# Nanobody substitutions against a bacterial DUF222 domain-containing protein

Target sequence: MSQTAPVAPSTDSVRAWYDQALVEDAMVYDITREAATVLSSLLLTRMSEATDDGAREHWAARRRLVKQQTKALDPADRAGLIAQQQAWVHEAQALTDLPLT

Starting nanobody binder, numbered sequentially along the chain: QVQLVESGGGLVQPGGSLRLSCAASGFLVDLLALNWVRQPPGKGLEWVSAITGDGGRAYYADSVEGRFTIIRDNDKKMVYLQMTSLKTEDTAVYYCARVAGFDTSLDSYLFDPEGQGTQVTVSS

Structure prediction before any mutation:
Amino acid sequence: MSQTAPVAPSTDSVRAWYDQALVEDAMVYDITREAATVLSSLLLTRMSEATDDGAREHWAARRRLVKQQTKALDPADRAGLIAQQQAWVHEAQALTDLPLT
Amino acid sequence: QVQLVESGGGLVQPGGSLRLSCAASGFLVDLLALNWVRQPPGKGLEWVSAITGDGGRAYYADSVEGRFTIIRDNDKKMVYLQMTSLKTEDTAVYYCARVAGFDTSLDSYLFDPEGQGTQVTVSS
Repeated sequence: MSQTAPVAPSTDSVRAWYDQALVEDAMVYDITREAATVLSSLLLTRMSEATDDGAREHWAARRRLVKQQTKALDPADRAGLIAQQQAWVHEAQALTDLPLT
Repeated sequence: QVQLVESGGGLVQPGGSLRLSCAASGFLVDLLALNWVRQPPGKGLEWVSAITGDGGRAYYADSVEGRFTIIRDNDKKMVYLQMTSLKTEDTAVYYCARVAGFDTSLDSYLFDPEGQGTQVTVSS
């Protein structure tokens, strides 16, 4: 029987992207704001499930910092927006992967 | 975990119309911007349209602006792509996807299409 060639892992079939140069500044800002909102929701979940006041305050402090960082966003600073959204997405993924104890 | 399921594709003639549907479920899905991306035959994925989580803003690739409309109904957990004035170059598998992140080596946004997609074929 003929060997079926692998398709998905050797090509672009599982990757999706668009050139960020085609993305409006308003959309870059919206993506950044979404990352902040997702991260803030994950931090709130950690606060609500914390059994120790120190742990709860840790998560609450992180949420306050995300709020301050969001207020400081410059909608005209495209590179800064992309850097901030990457950092927030990375932190959110780390929280999603980290078991609750 | 977010699930996105596409439907509504089909065979149409140039100038025709179709409405694609994306059923969205999962944790925080109402907060997430959702996107349509498409894969034309023999090509990579290309971004088509986006809508914010609250439905307040919509964005379109230049090639579809004025012809396609993205619509969001969070009560029904649906996102739609209303396509009109279809052209043969709109032939593709269409996927609903969220932004997965930004890849600095590609200098590009990444999308994670999780569904099987829905085939749109525009042919005389």

All structures and effects on binding described here are computed, not measured.

## The target's helical face

Does the binder variant A50I+Y59R+F102Y outperform the starting design?

No, predicted binding is on par, so the start remains the best design so far. Binder R59 trades tyrosine's hydrogen bonds to target A26 and D30 for a salt bridge with target E24. Binder I50 reaches target I31, and binder Y102 adds a hydrogen bond to target Q20. Gains and losses may cancel.

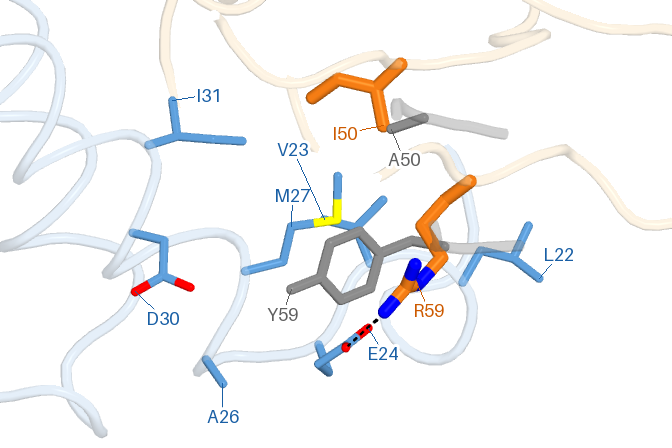
Y59R+A50I near target E24, M27, D30 and I31, with old side chains gray, new ones orange and target residues blue. Dashes in these pictures mark polar contacts in a single prediction; the text goes by what most predictions agree on, which may be fewer bonds.

Is binding stronger or weaker with Y59E+T104N?

It is predicted to be weaker, and the variant cannot be placed reliably. Binder T104 only grazed target Q86, whereas binder Y59 sat against target E24 and D30, acids that would plausibly repel a glutamate.

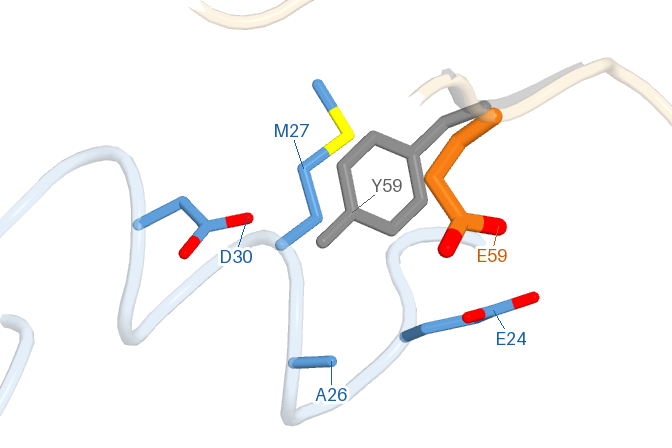
Y59E, overlaid on the earlier pose, near target E24, A26, M27 and D30.

Does L31K+A33T+F102Y compromise recognition of the target?

No, modelled recognition improves, making this the best design so far. Binder T33 keeps alanine's backbone hydrogen bond to target E34 and adds one through its hydroxyl, a plausible source of the gain. In the shifted pose, binder K31 still rests on target T37, while the backbone of binder Y102 bonds to target Q86.

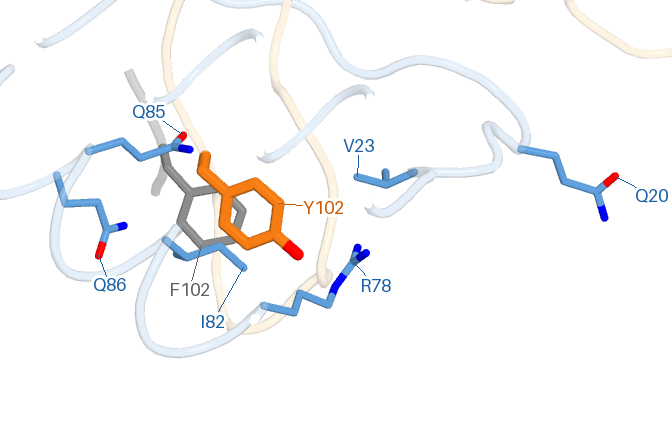
F102Y near target Q20, I82, Q85 and Q86.

Is it correct that D107W+S108W outperforms the best design so far?

No, computed binding is far worse. The original residues had little contact with the target, and binder W108 now lies against target Y18. However, the pose moves, and binder L32, Y59 and Y109 each lose a contact. The bulky rings may disturb the fit elsewhere.

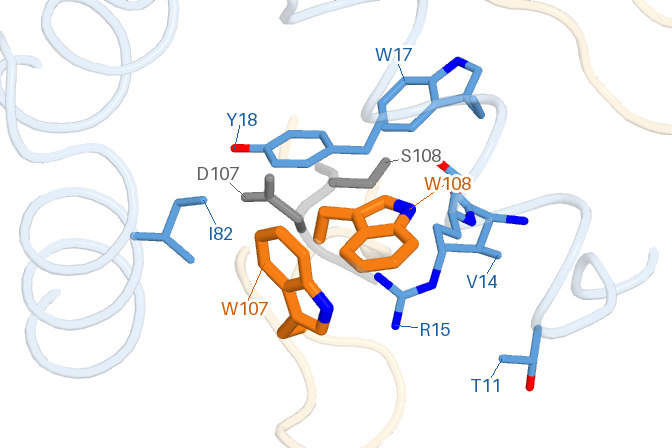
D107W+S108W near target W17 and Y18, with the old binder overlaid on the new pose.

Which word suits binding by T33R+T52N+Y59I, stronger or weaker?

Weaker, by a large predicted margin. Binder R33 forms a salt bridge with target D30, but binder N52 and I59 have no stable contacts, where threonine and tyrosine both engaged that aspartate. The new charge pair apparently cannot cover the loss.

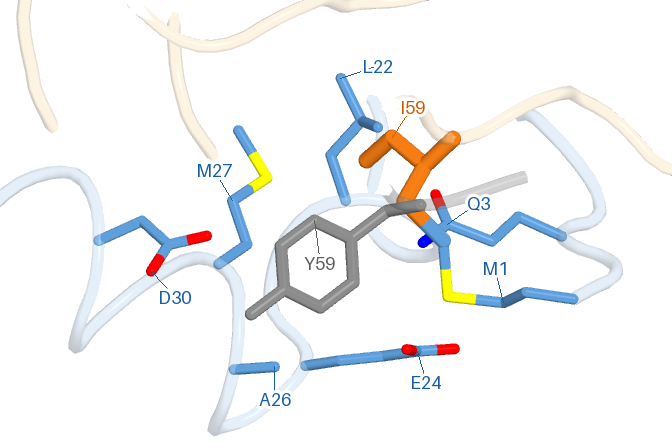
Y59I near target E24, A26, M27 and D30.

Does L32M+Y59T impair recognition?

Yes, predicted recognition suffers. Binder M32 only brushes target E34, where leucine packed. Binder T59 still meets target M27 but loses tyrosine's hydrogen bonds, probably because its hydroxyl has a much shorter reach. New contacts elsewhere in the shifted pose do not appear to compensate.

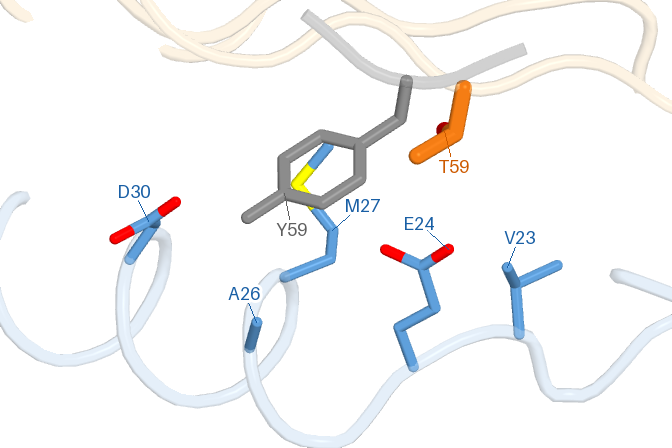
Y59T beside target E24, A26, M27 and D30.

## Around the target's acidic residues and N-terminal loop

Does R57V+D112N bind better than the best design so far?

No, it is expected to bind worse. Valine cannot replace the salt bridge from binder R57 to target D30, and binder N112 barely reaches target V14, where aspartate packed. The lost charge pair seems the likelier cause, though this round does not separate the substitutions.

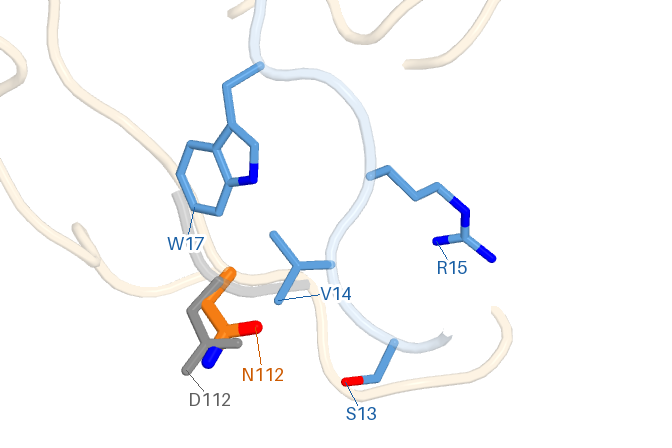
D112N near target S13, V14, R15 and W17.

Does L32E+L106F make binding stronger or weaker?

Much weaker in the prediction, with no dependable pose. Binder L32 lay against target E34, and binder L106 against target W17. Placing one glutamate beside another could cause repulsion, but there are no reliable new contacts to confirm it.

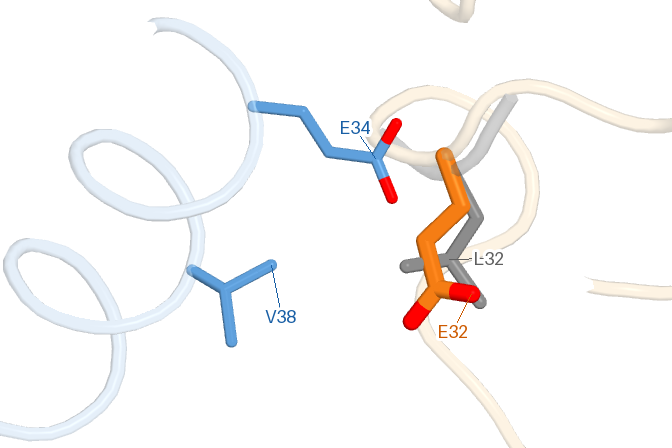
L32E, overlaid on the earlier pose, near target E34 and V38.

Is recognition compromised by L28I+L32W+R57E?

Yes, severely in the model, and the binder's placement is uncertain. Reversing the charge of binder R57 probably turns attraction to target D30 into repulsion. Reshaping binder L28 and L32 may also spoil their packing along target E34, V38 and S41.

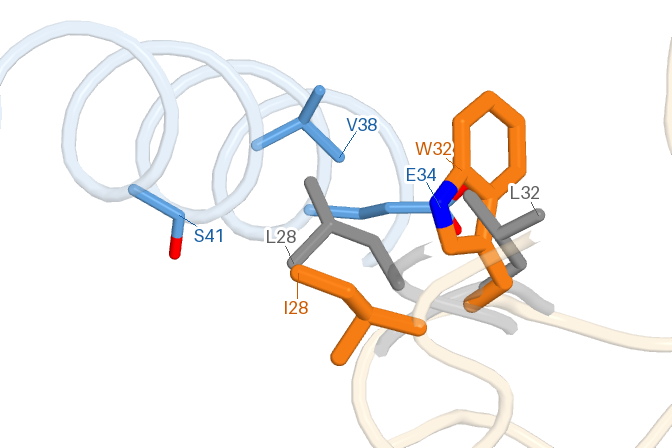
L28I+L32W, overlaid on the earlier pose, near target E34, V38 and S41.

Is it correct that K31L+T52I outperforms the best design so far?

Yes, it is predicted to bind better, and both substitutions carry forward. Binder L31 covers target V38 as well as T37, while binder I52 packs against target D30 as threonine did. Extra nonpolar surface may suit this helix, even though binder L32 and D112 lose contacts as the pose shifts.

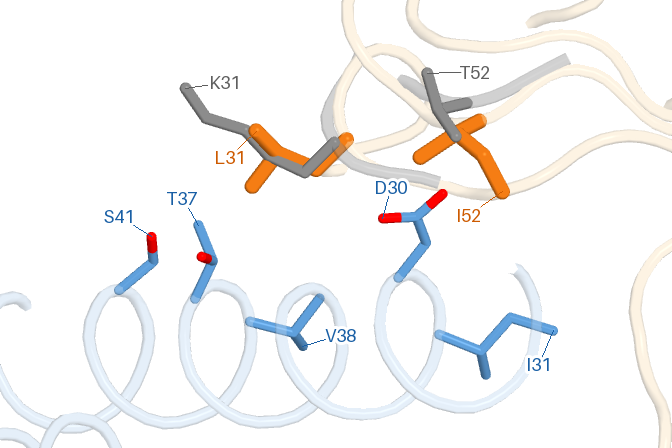
K31L+T52I near target D30, I31, T37 and V38.

Is the T33A+S108G variant a stronger or weaker binder?

Its computed binding is weaker. Binder A33 keeps the backbone hydrogen bond to target E34 but has no hydroxyl for the side-chain bond. Binder position 108 only skims the target before and after, so the missing hydroxyl is a likely cause, although glycine could also loosen its loop.

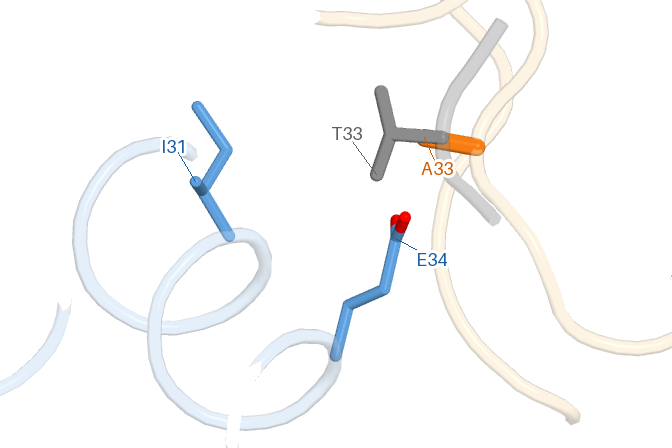
T33A near target I31 and E34.

Does T33P+S108T+D112G harm recognition?

Yes, predicted recognition falls sharply. Proline has neither a backbone NH nor a hydroxyl, and binder P33 leans on target I31 with no hydrogen bonds to target E34. Binder positions 108 and 112 remain marginal, while binder Y102 loses its bond to target Q86 in the altered pose.

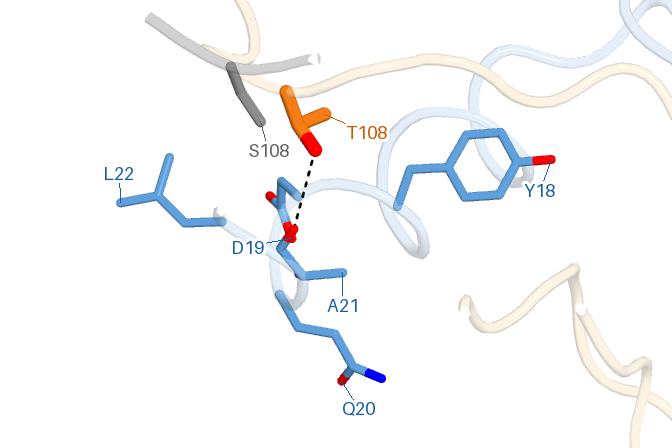
S108T near target Y18, D19, Q20 and L22.

## The binder's loops against the target's helices

Does Y59L+Y102L outperform the best design so far?

No, modelled binding is far worse, and no trustworthy pose emerges. Leucine cannot supply the side-chain hydrogen bonds of binder Y59 to target A26, M27 and D30. It may also fit target I82 less well than the ring of binder Y102.

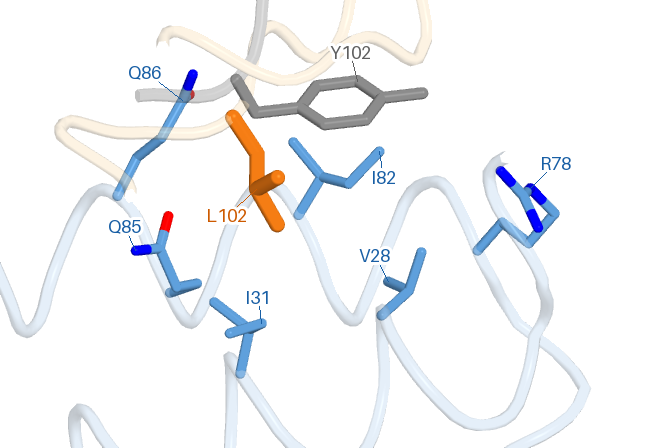
Y102L near target R78, I82, Q85 and Q86.

Which word suits binding by F27L+Y102F, stronger or weaker?

Stronger, as predicted, and this becomes the best design so far. Binder F102 retains the packing on target I82 and the backbone bond to target Q86, suggesting that the hydroxyl is dispensable. Binder position 27 exchanges a glancing contact with target L42 for one with target T96. The pose shifts, but these contacts do not explain the gain.

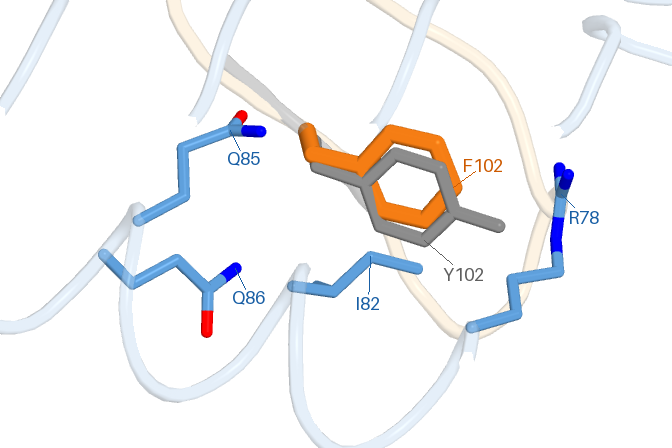
Y102F near target R78, I82, Q85 and Q86.

Does L31N+Y59F compromise recognition?

Yes, the computed loss is large. Without its hydroxyl, binder position 59 loses its hydrogen bonds and packs only against target M27. Polar binder N31 also gives up leucine's packing on target T37 and V38, so either substitution could contribute.

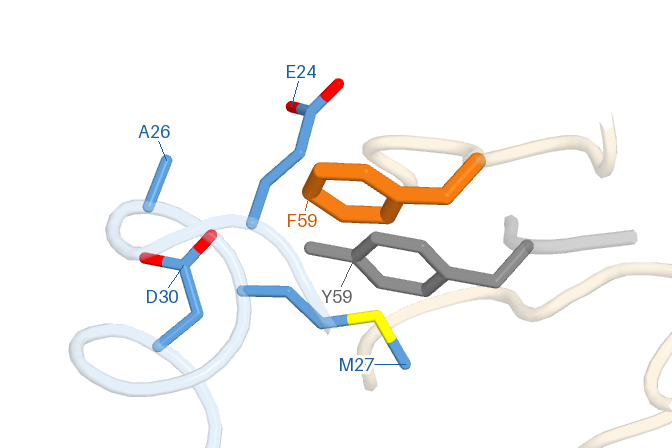
Y59F beside target E24, A26, M27 and D30.

Is it correct that T33A+I52T binds better than the best design so far?

No, it is predicted to bind far worse. Binder A33 again loses the side-chain bond to target E34, and the pose moves. Binder T52 still meets target D30, so the contacts reveal no clear cost at that position.

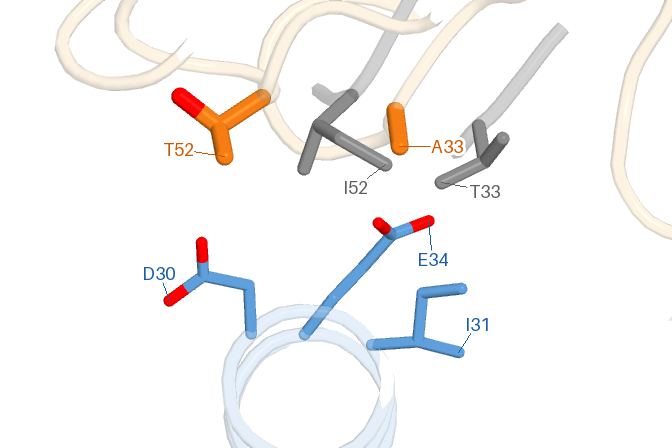
T33A+I52T near target D30, I31 and E34.

Is binding stronger or weaker with L27M+Y59M?

It is expected to be much weaker. Binder position 27 hardly meets the target with either side chain. Binder M59 keeps packing against target E24 and M27 but loses tyrosine's hydrogen bonds, suggesting that packing alone is insufficient here.

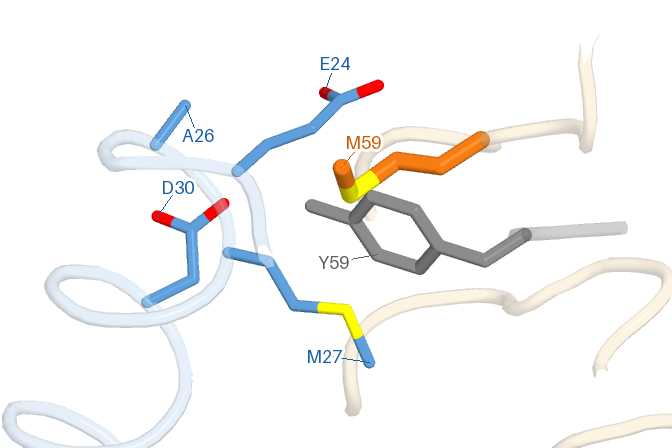
Y59M near target E24, A26, M27 and D30.

Does T33A+T104K impair recognition?

Yes, modelled recognition declines. Binder K104 finds no lasting partner where threonine brushed target I82 and Q86. Binder A33 lacks the hydroxyl bond to target E34, a loss shared by every round containing T33A and a plausible common cause.

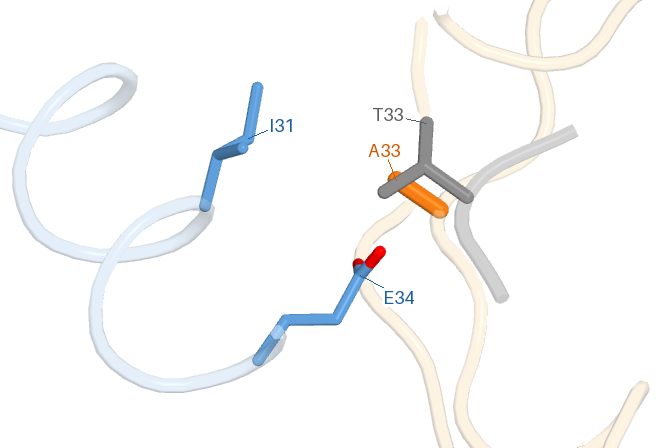
T33A beside target I31 and E34.

## The whole interface

The best design overall comes from the F27L+Y102F round: QVQLVESGGGLVQPGGSLRLSCAASGLLVDLLTLNWVRQPPGKGLEWVSAIIGDGGRAYYADSVEGRFTIIRDNDKKMVYLQMTSLKTEDTAVYYCARVAGFDTSLDSYLFDPEGQGTQVTVSS

It differs from the start by F27L+A33T+T52I, since binder positions 31 and 102 return to their starting residues. Its predicted binding is far better than the start's, with moderate confidence in the modelled interface.

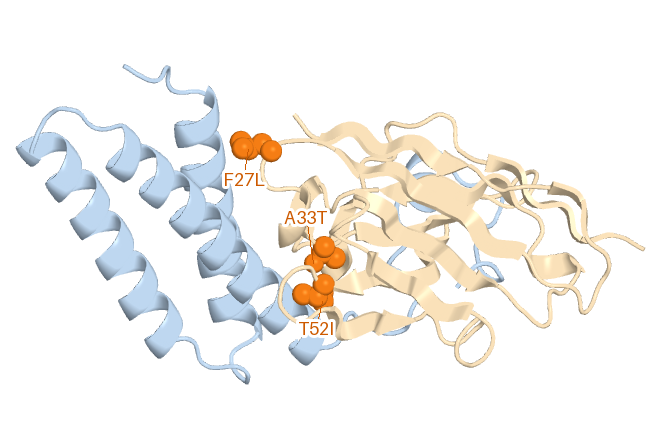
The final complex, with the target pale blue, the binder pale orange and side chains that differ from the start as orange spheres.

Every round combines substitutions, so preferences at single positions are inferences. Along the target's acidic helical face, the predictions favor hydrogen-bond donors and a complementary charge: binder T33 for target E34, binder R57 for target D30, and binder Y59 for target D30 and the nearby backbone.

Around these, they favor nonpolar packing, with binder I52 against target D30, binder L31 on target T37 and V38, and binder L28 on target S41 and L42. An aromatic ring at binder position 102 suits target I82. Binder Y109 meets target V23, I31 and Q85, and binder F111 meets target A16 and W17, though neither is varied. Binder D107 adds a salt bridge to target R78.

The predictions disfavor variants with glutamate at binder positions 32, 57 or 59, paired tryptophans at 107 and 108, or alanine, proline or arginine in place of T33. They also favor keeping binder Y59: among its replacements, only arginine, which pairs with target E24, appears in a variant that holds level.